Student: What surface of the target does this antibody Fv cover?

Tutor: It covers a patch of strands, helices and loops on the large ribosomal subunit protein uL23, including the C-terminal tail, where hydrophobic and acidic residues mix. The structures are modeled, so read every effect on binding as a prediction rather than a measurement.

Student: Here is the target: MEARDILKRPVITELSSEQMAEQKYTFEVDTRANKTEVKNAVETIFGVKVEKVNIMNYKGKKKRVGRYTGLTNKRRKAVVTLAEGEIELFEM

And here is the starting antibody: VH: EVQLVQSGGGLVQPGRSLRLSCTASGFTRPAKLISWVRQAPGKGLEWVGFIRNKAYGYTTEYAASVKGRFTISRDDSKSIAYLQMNSLKTEDTAVYYCTRTVRLEEYWGQGTLVTVSS VL: DVVMTQSPLSLPVTPGEPASISCRSSQSVVSSKGNDRLDWYLQKPGQSPQLLIYLASFLASGVPDRFSGSGSGTDFTLKISRVEAEDVGVYYCMQSVHDKTPTFGPGTKVDIK

Structure prediction before any mutation:
């Protein structure tokens, strides 16, 4: 699986924004991605060094519509801790 | 909650000056980069220039079409960026957008129309 | 300057069908860090532009999964898997890799047939 297939998008929340000051970045990733694949993808795409990766899985939530129940789509997120530096949109 | 509000546009004659302002609110961190982008009526986007933050010495870059005539500045204590436009030409007529880049996000103002006409 | 071109310049679409937009640069947009510094923007009618995709394929926060970007070097593609009415507007590619000014493509106007 190629690096660009691993990372989908950044996840920006109040918590994840605070964590960026601690060199921690949250990404939505492919549901099949493992820690090593996420580490390699982030290092390849952003040109940084990754200290560690924590994976979180989110199963679909039950959603009731009338008398029917279904699940929303499942998600995989990764919190990536950098050894140093920042991930930024624009190269200076 | 997060907003970029622009002001200062209008109708001016060729050769005159105008200053645009871009005020930020709701941001928890200073912008690393503030840019100005313009769009002539019915045309595409054109980059005008940008200003870097304090860590990069507030350095600026400009498109050749405006270099020497336009000056970008910022006041981080007030969360305001400025575009000073001198020696305006009719070809400077456009909607001017300010943008702020903050980590992994980019925000755009609502745009300000500048019309340069006799 | 890096010249950006887009194809097609006008793209009429039917909701529910896929759409594809090509962007080409006159020079490589690969930075010294090895990244494709190619971004995609959408300007909906009457609105400011918004970032959709950066680094060729990485979705901006809040952008729906139906959008995707691909390509490298000088040739890039934006795809919409199933067009929705809210996707109408003008799509621009932009490069930001060189010491020179960032440059936009001419835009691709996506409209409902």
């Amino acid at each position: 699986m190629e690096a660009r297939d691993i990372l989908k998008r950044p996840v920006i929340t109040e918590l994840s924004s605070e964590q960026m000051a601690e060199q921690k970045y949250t990404f939505e990733v492919d549901t099949r991605a493992n820690k090593t694949e996420v580490k390699n993808a982030v290092e390849t795409i952003f040109g940084v060094k990754v200290e560690k990766v924590n994976i979180m899985n989110y199963k679909g939530k039950k959603k009731r519509v009338g008398r029917y129940t279904g699940l929303t789509n499942k998600r995989r997120k990764a919190v990536v801790t950098l050894a140093e530096g920042e991930i930024e949109l624009f190269e200076m | 909650e997060v907003q970029l509000v622009q002001s200062g546009g209008g109708l001016v004659q060729p050769g005159r000056s105008l200053r645009l302002s871009c005020t930020a609110s709701g941001f928890t961190r200073p912008a690393k980069l503030i840019s100005w982008v313009r769009q002539a009526p019915g045309k595409g986007l054109e980059w005008v220039g940008f200003i870097r933050n304090k860590a990069y010495g507030y350095t600026t870059e400009y498109a050749a079409s405006v270099k020497g005539r336009f000056t970008i500045s910022r006041d981080d204590s007030k969360s305001i960026a400025y575009l000073q436009m001198n020696s305006l030409k009719t070809e400077d007529t456009a909607v001017y957008y300010c943008t702020r880049t903050v980590r992994l996000e980019e925000y755009w103002g609502q745009g300000t129309l500048v019309t340069v006409s006799s | 300057d890096v010249v950006m071109t887009q194809s097609p310049l006008s793209l009429p679409v039917t909701p529910g069908e896929p759409a594809s937009i090509s962007c080409r640069s006159s020079q490589s947009v690969v930075s010294s860090k090895g990244n494709d510094r190619l971004d995609w923007y959408l300007q909906k009618p009457g609105q400011s532009p918004q970032l959709l995709i950066y680094l060729a394929s990485f979705l901006a926060s809040g952008v729906p999964d139906r959008f995707s970007g691909s390509g490298s070097g000088t040739d890039f593609t934006l795809k919409i898997s199933r067009v929705e009415a809210e996707d109408v507007g003008v799509y621009y590619c932009m490069q930001s890799v060189h010491d020179k000014t960032p440059t936009f493509g001419p835009g691709t106007k996506v409209d409902i047939k």

How do we compare mutants?

Tutor: Each is judged against the parent sequence, meaning the best design so far. Numbering runs sequentially along each chain, without an antibody numbering scheme.

Student: What happens with heavy-chain Glu105→Pro and light-chain Asn35→Phe?

Tutor: This mutant comes out far behind in the prediction. In the parent sequence, heavy-chain Glu105 rests against target Ile12, and light-chain Asn35, in CDR-L1, hydrogen-bonds to the backbone of target Ile45. The mutant has no reliable placement, so its contacts are unknown, and neither replacement can be singled out.

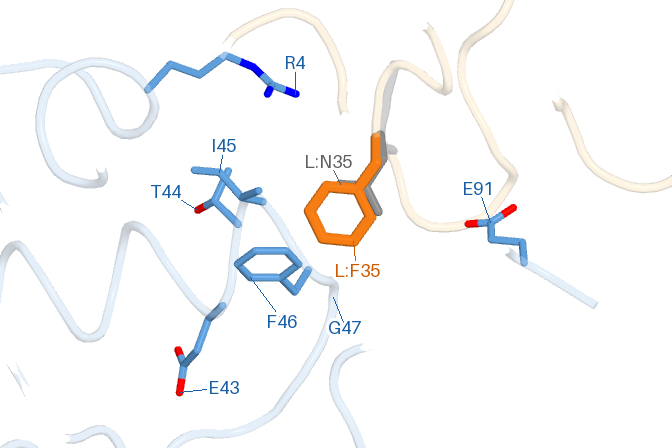
Light-chain Asn35→Phe is overlaid on the parent pose near target Ile45 and Phe46, with the old side chain gray, the new one orange and target residues blue. Here and below, any dashes link polar atoms that lie close in one sampled model; a bond that most other predictions lack is treated as absent in the text.

Student: And light-chain Asn35→Ile alone?

Tutor: It falls behind, again without a trustworthy pose. Isoleucine's side chain cannot make asparagine's hydrogen bond to target Ile45, which suggests that this spot suits a small polar group.

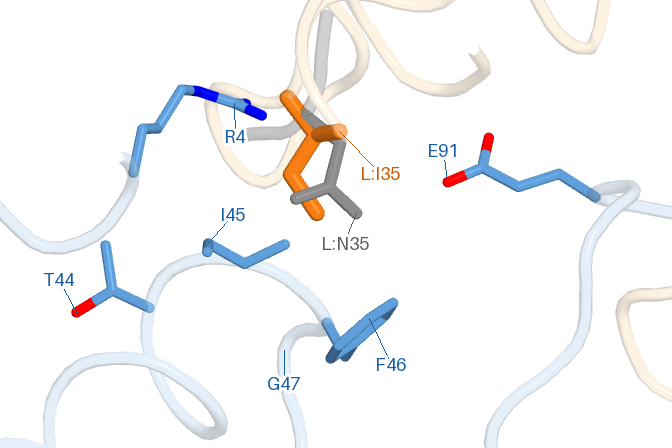
Light-chain Asn35→Ile is overlaid on the parent pose beside target Ile45, Phe46 and Gly47.

Student: What about light-chain Ser31→Asp with light-chain His98→Lys?

Tutor: The pair comes out ahead in the prediction and joins the parent sequence. In CDR-L3, His98 has no steady contact, whereas Lys98 reaches target Glu91 and Met92, and light-chain Lys33 gains a hydrogen bond to the backbone of target Phe46. Light-chain Asp31 trades serine's hydrogen bond to target Glu91 for contact between like charges. Lysine plausibly suits the acidic tail, but the credit belongs to the pair.

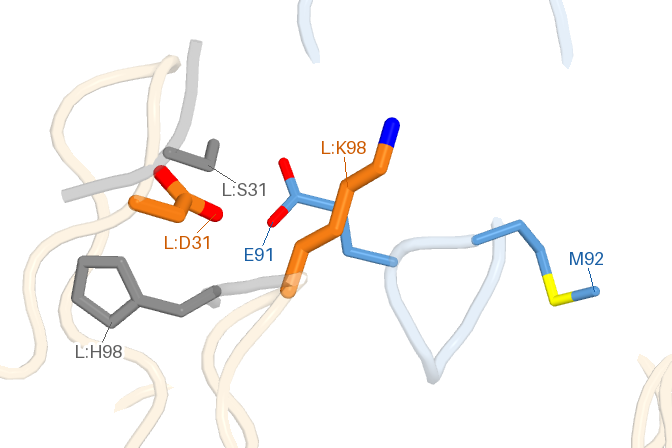
Light-chain Ser31→Asp and His98→Lys appear with target Glu91 and Met92.

Student: How do light-chain Asp31→His and Asp36→Gln fare?

Tutor: They come out behind. His31 hydrogen-bonds to target Glu91, but Gln36 only grazes target Arg4, where aspartate makes a salt bridge. Light-chain Lys33 also loses its bond to target Phe46, and light-chain Lys98 its contact with target Met92. These losses may outweigh relieving the like-charge contact.

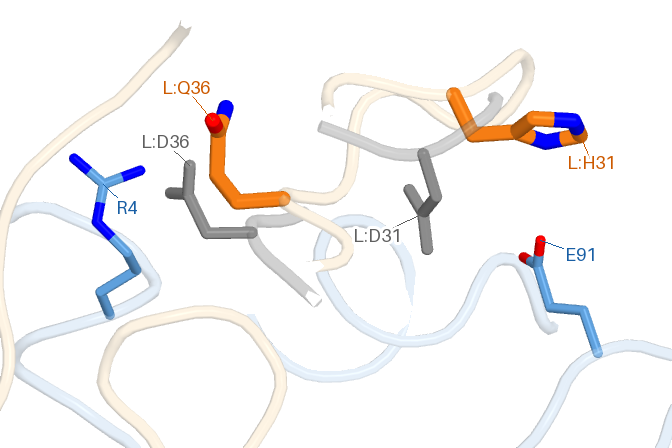
Light-chain Asp31→His and Asp36→Gln are shown with target Arg4 and Glu91.

Student: What of heavy-chain Arg103→Ile with light-chain Asn35→Tyr?

Tutor: The prediction puts it far behind, with no dependable pose. In the parent sequence, heavy-chain Arg103, in CDR-H3, lies against target Met20 and hydrogen-bonds with target Met20, Glu88 and Leu89. Removing the asparagine that bonds to target Ile45 may hurt again, though the effects cannot be separated.

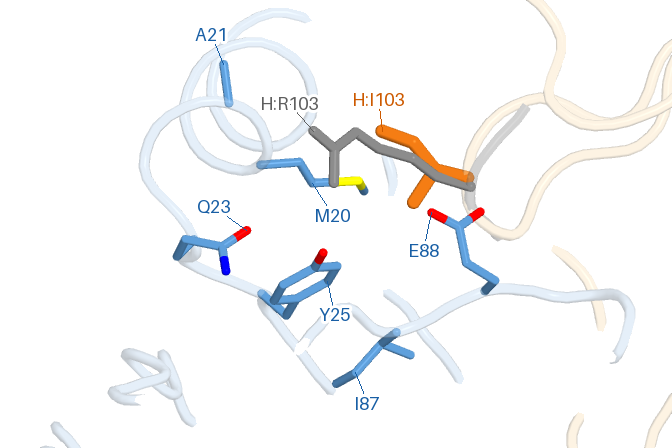
Heavy-chain Arg103→Ile is overlaid on the parent pose near target Met20, Tyr25 and Glu88.

Student: And light-chain Leu59→Lys plus Ser61→Gly?

Tutor: This CDR-L2 mutant lands behind. Leu59 pairs its backbone with target Lys8 and leans on target Arg9; lysine loses that pairing and brings a positive charge beside the arginine. Ser61 touches target Ile12 and bonds to its backbone, while glycine merely brushes target Pro10. Either change could be costly.

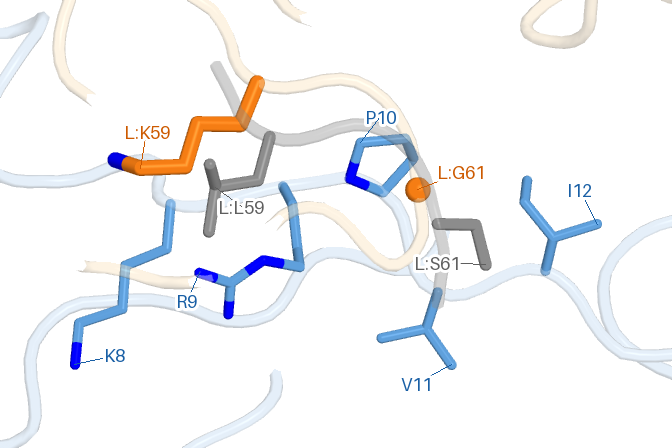
Light-chain Leu59→Lys and Ser61→Gly are drawn along target Lys8 through Ile12.

Student: What do heavy-chain Arg52→Lys and light-chain Phe58→Ile do?

Tutor: They come out ahead, and both are carried forward. Heavy-chain Lys52 keeps arginine's contact with target Met92; light-chain Lys98 gains a bond to that residue's backbone, while heavy-chain Leu33 loses touch with it. Light-chain Ile58 only skims target Lys8, Leu7 and their neighbors, where phenylalanine sits more firmly. These contacts do not clearly explain the gain.

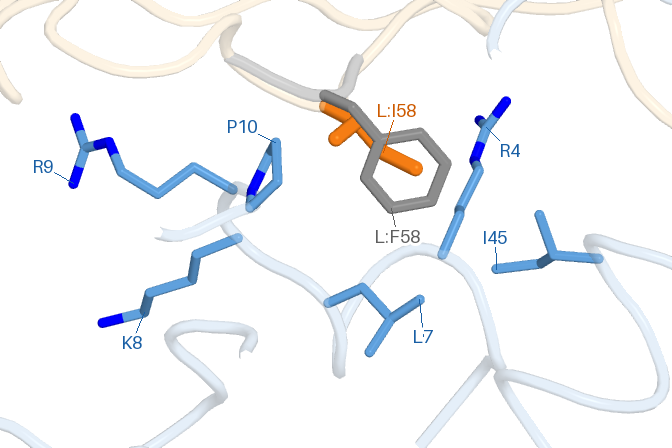
Light-chain Phe58→Ile appears beside target Leu7, Lys8, Arg9 and Pro10.

Student: What about light-chain Tyr54→Phe?

Tutor: It comes out ahead in the prediction and becomes the parent sequence. At this framework position, either ring lies against target Pro10 and Leu89. Those neighbors are nonpolar, so shedding the hydroxyl probably avoids burying a polar group. The gain comes despite light-chain Ser32 losing a hydrogen bond to target Glu91.

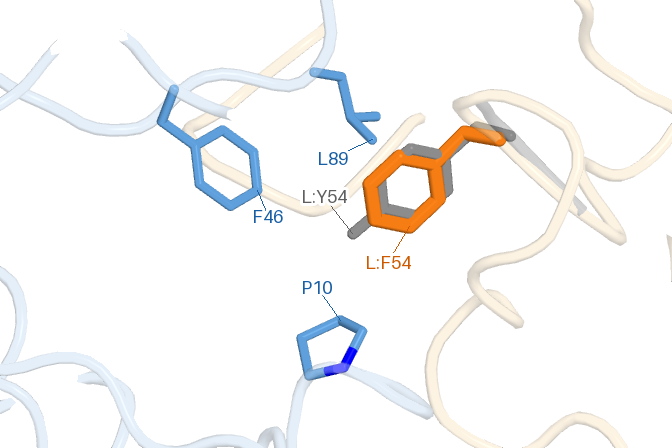
Light-chain Tyr54→Phe is shown among target Pro10, Phe46 and Leu89.

Student: And heavy-chain Arg29→Lys?

Tutor: It comes out about level, so arginine stays. Lysine forms a salt bridge with target Glu86, which arginine hardly reaches in the parent sequence. Water competes for exposed charges, which may be why the bridge adds so little.

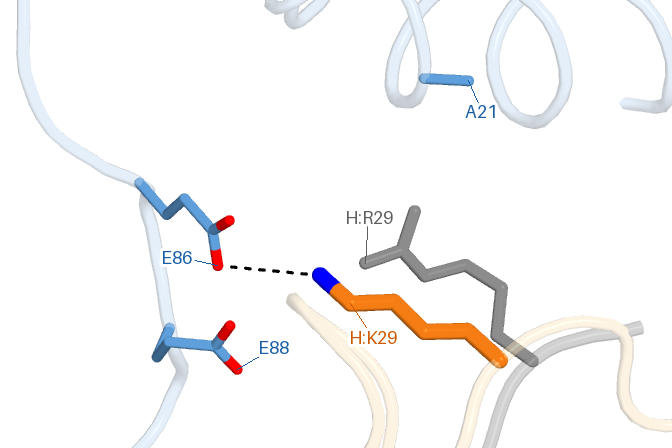
Heavy-chain Arg29→Lys appears near target Ala21, Glu86 and Glu88.

Student: How about heavy-chain Arg29→Tyr with light-chain Lys98→Tyr?

Tutor: The prediction is roughly a tie, and neither is kept. Heavy-chain Tyr29 bonds to the backbones of target Ser17 and Ala21 and touches target Met20, while heavy-chain Arg103 gains polar contacts with target Tyr25 and Glu86. Light-chain Tyr98 keeps target Glu91 but lets go of Met92. Gains along the helix may offset losses at the tail.

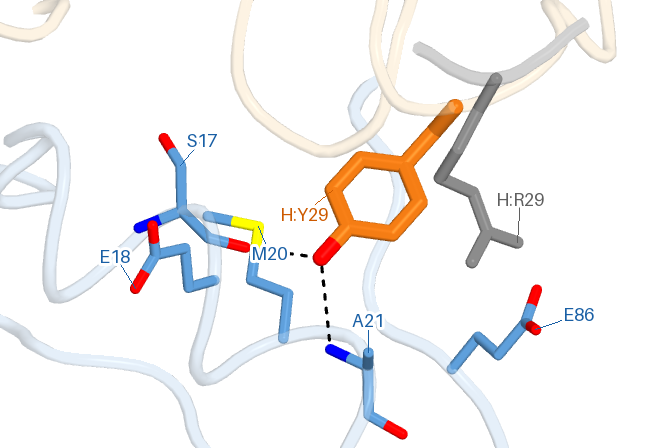
Heavy-chain Arg29→Tyr is drawn with target Ser17, Met20 and Ala21.

Student: What follows from heavy-chain Lys52→Asp and light-chain Phe54→Tyr?

Tutor: That mutant falls behind. Heavy-chain Lys52 bonds to the backbone of target Met92, a residue aspartate scarcely meets, and heavy-chain Lys32 loses its salt bridges to target Glu86 and Glu88. An acid probably suits this acidic tail poorly. However, light-chain Tyr54, though still against target Pro10 and Leu89, undoes a favorable replacement and could itself account for the drop.

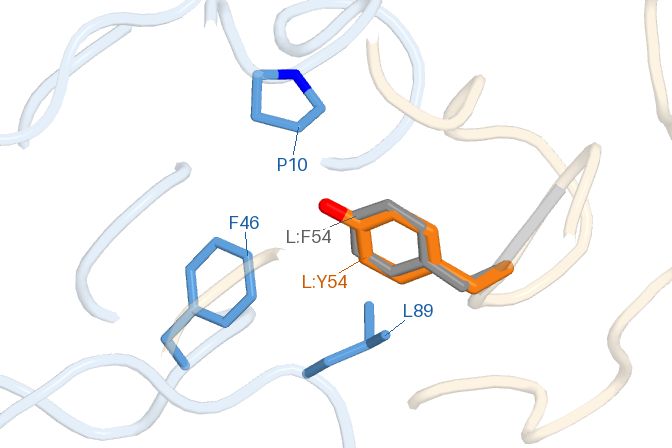
Light-chain Phe54→Tyr appears with target Pro10, Phe46 and Leu89.

Student: And light-chain Ser61→Arg?

Tutor: It comes out behind. Both residues touch target Ile12 and hydrogen-bond to its backbone, so the contacts leave this result unexplained.

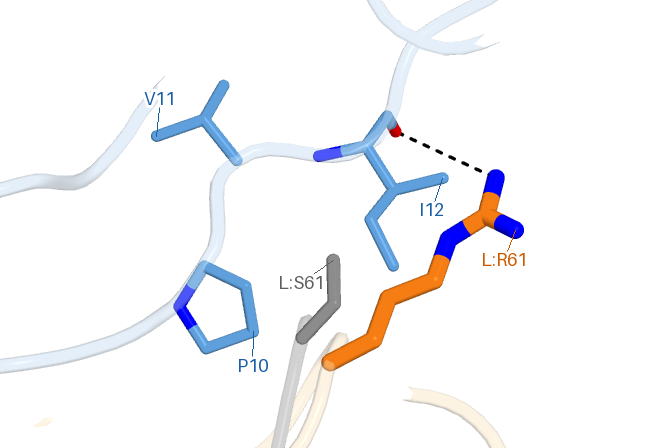
Light-chain Ser61→Arg is shown beside target Pro10, Val11 and Ile12.

Student: What does light-chain Phe54→Ile do?

Tutor: It ends up behind the parent sequence. Isoleucine keeps target Leu89 but loses Pro10, and light-chain Arg37 and Leu51 both lose contacts with target Leu89. Being hydrophobic is apparently not enough; the ring's breadth may let it span both target residues.

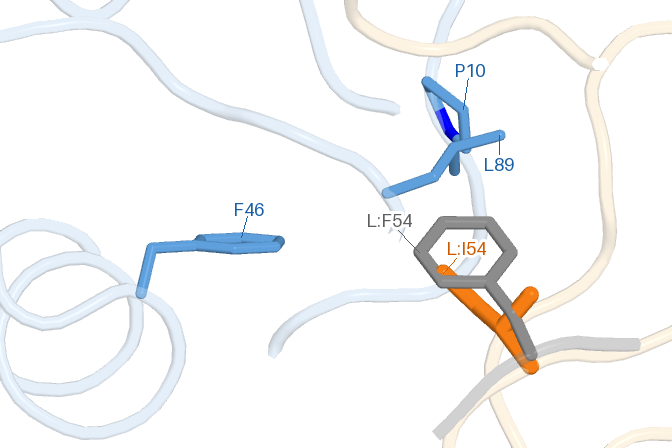
Light-chain Phe54→Ile is drawn among target Pro10, Phe46 and Leu89.

Student: How does heavy-chain Tyr56→Gln fare?

Tutor: It finishes about even and is not adopted. Glutamine gives up most of tyrosine's contact with target Met92, but heavy-chain Leu33 and Phe50 now meet that methionine. The end of the tail seems able to settle against alternative partners.

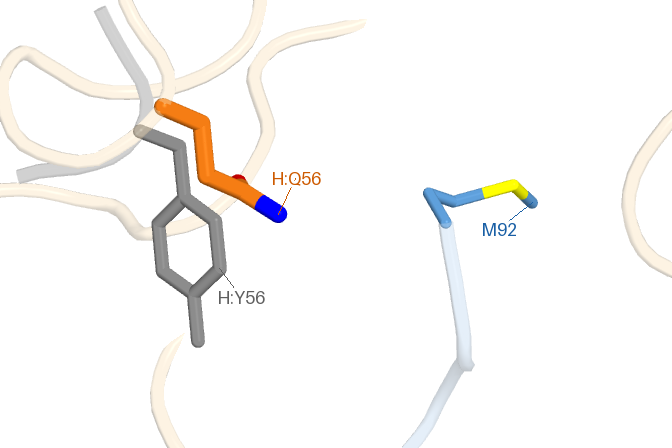
Heavy-chain Tyr56→Gln appears next to target Met92.

Student: And heavy-chain Leu104→His?

Tutor: That comes out far behind in the prediction. Leucine nestles among target Pro10, Phe27 and Ile87, whereas histidine lies against target Ile12, Met20 and Leu89. Contacts with the tail also disappear, including that of heavy-chain Thr101 with target Leu89. A polar ring seems a poor fit for leucine's hydrophobic pocket.

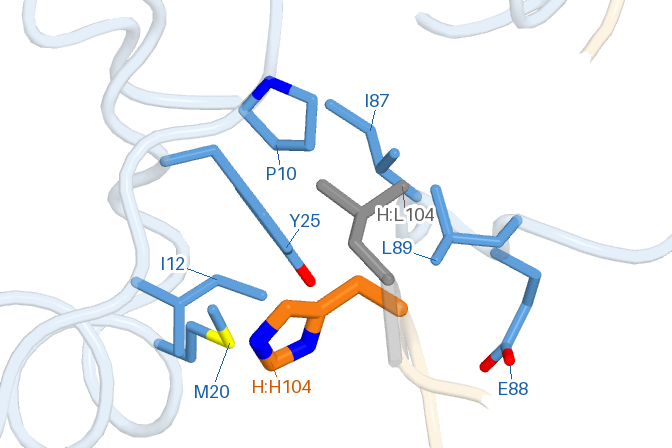
Heavy-chain Leu104→His is shown with target Pro10, Ile12, Met20, Ile87 and Leu89.

Student: What about heavy-chain Leu104→Ala with light-chain Phe54→Ser?

Tutor: The mutant trails far behind and cannot be placed reliably. Both original side chains meet target Pro10 and nearby nonpolar residues, so shrinking them together probably hollows out the hydrophobic center of the interface.

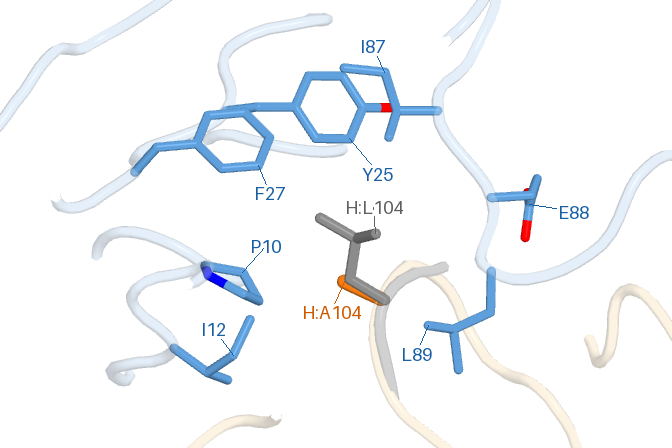
Heavy-chain Leu104→Ala is overlaid on the parent pose near target Pro10, Phe27 and Ile87.

Student: And heavy-chain Tyr56→Ile plus Arg103→Phe?

Tutor: They come out about level, leaving the parent sequence unchanged. Ile56 still touches target Met92. Phe103 keeps the contact with target Met20 and the backbone pairing with Leu89, adding target Tyr25 while losing the bond to Glu88. Arginine's charge therefore seems dispensable, at least in this combination.

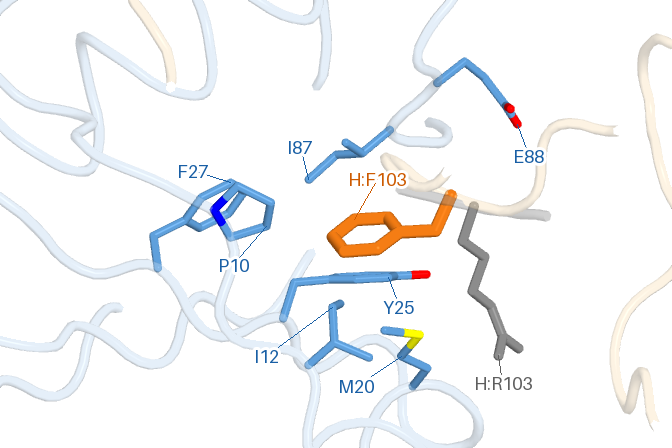
Heavy-chain Arg103→Phe appears near target Met20, Tyr25 and Glu88.

Student: What happens with light-chain Arg37→Lys and Leu59→Trp?

Tutor: The prediction places them behind. Arg37 bonds to the backbone of target Leu89 and lies against Glu91; the shorter lysine loses the bond and most of that contact. Trp59 preserves the backbone pairing with target Lys8 and the contact with Arg9, but light-chain Ser61 loses its bond to target Ile12. The lost hydrogen bonds may be responsible, though neither replacement is isolated.

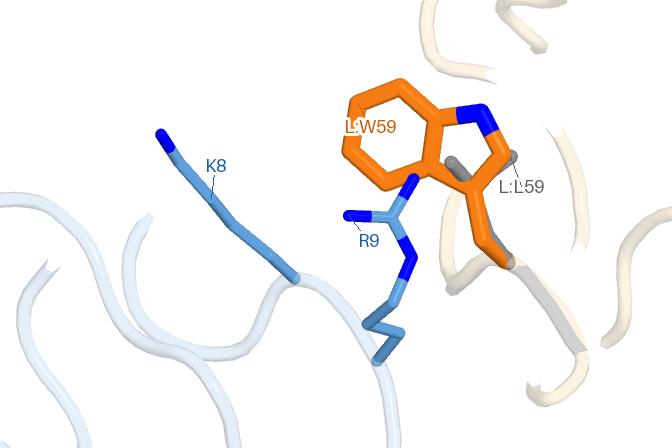
Light-chain Leu59→Trp is drawn beside target Lys8 and Arg9.

Student: Which design is best overall?

Tutor: It carries heavy-chain Arg52→Lys and light-chain Ser31→Asp, Tyr54→Phe, Phe58→Ile and His98→Lys. It comes out far ahead of the start in the prediction, with a confidently modeled interface.

Its sequence is: VH: EVQLVQSGGGLVQPGRSLRLSCTASGFTRPAKLISWVRQAPGKGLEWVGFIKNKAYGYTTEYAASVKGRFTISRDDSKSIAYLQMNSLKTEDTAVYYCTRTVRLEEYWGQGTLVTVSS VL: DVVMTQSPLSLPVTPGEPASISCRSSQSVVDSKGNDRLDWYLQKPGQSPQLLIFLASILASGVPDRFSGSGSGTDFTLKISRVEAEDVGVYYCMQSVKDKTPTFGPGTKVDIK

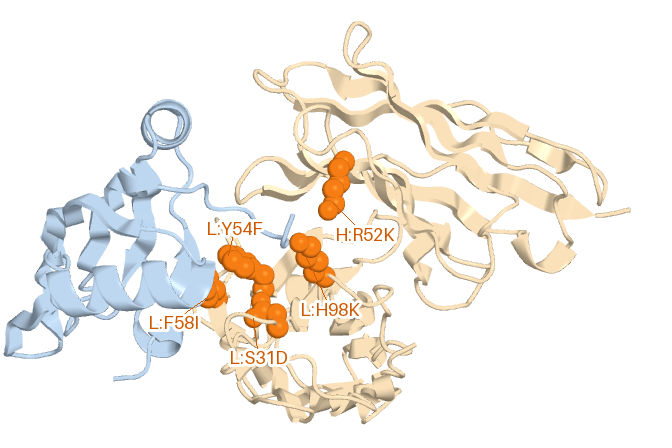
The whole final complex shows the target in pale blue, the binder in pale orange and the side chains that differ from the start as orange spheres.

Student: So what does this target want from a binder?

Tutor: The predictions favor a well-fitted hydrophobic center: heavy-chain Leu104 against target Pro10, Phe27 and Ile87, and light-chain Phe54, a ring without a hydroxyl, across target Pro10 and Leu89.

Around it, they favor hydrogen bonds to the target's backbone, from light-chain Asn35 to target Ile45, light-chain Ser61 to target Ile12, and probably light-chain Arg37 to target Leu89. Paired replacements suggest keeping light-chain Asp36 opposite target Arg4, and lysines at heavy-chain 52 and light-chain 98 beside the acidic tail. Heavy-chain 29 and 56 look more tolerant, and extra contacts there need not help.

They disfavor smaller or more polar residues in the center, bulky hydrophobic ones at light-chain 35, arginine at light-chain 61, and possibly added positive charge beside target Arg9.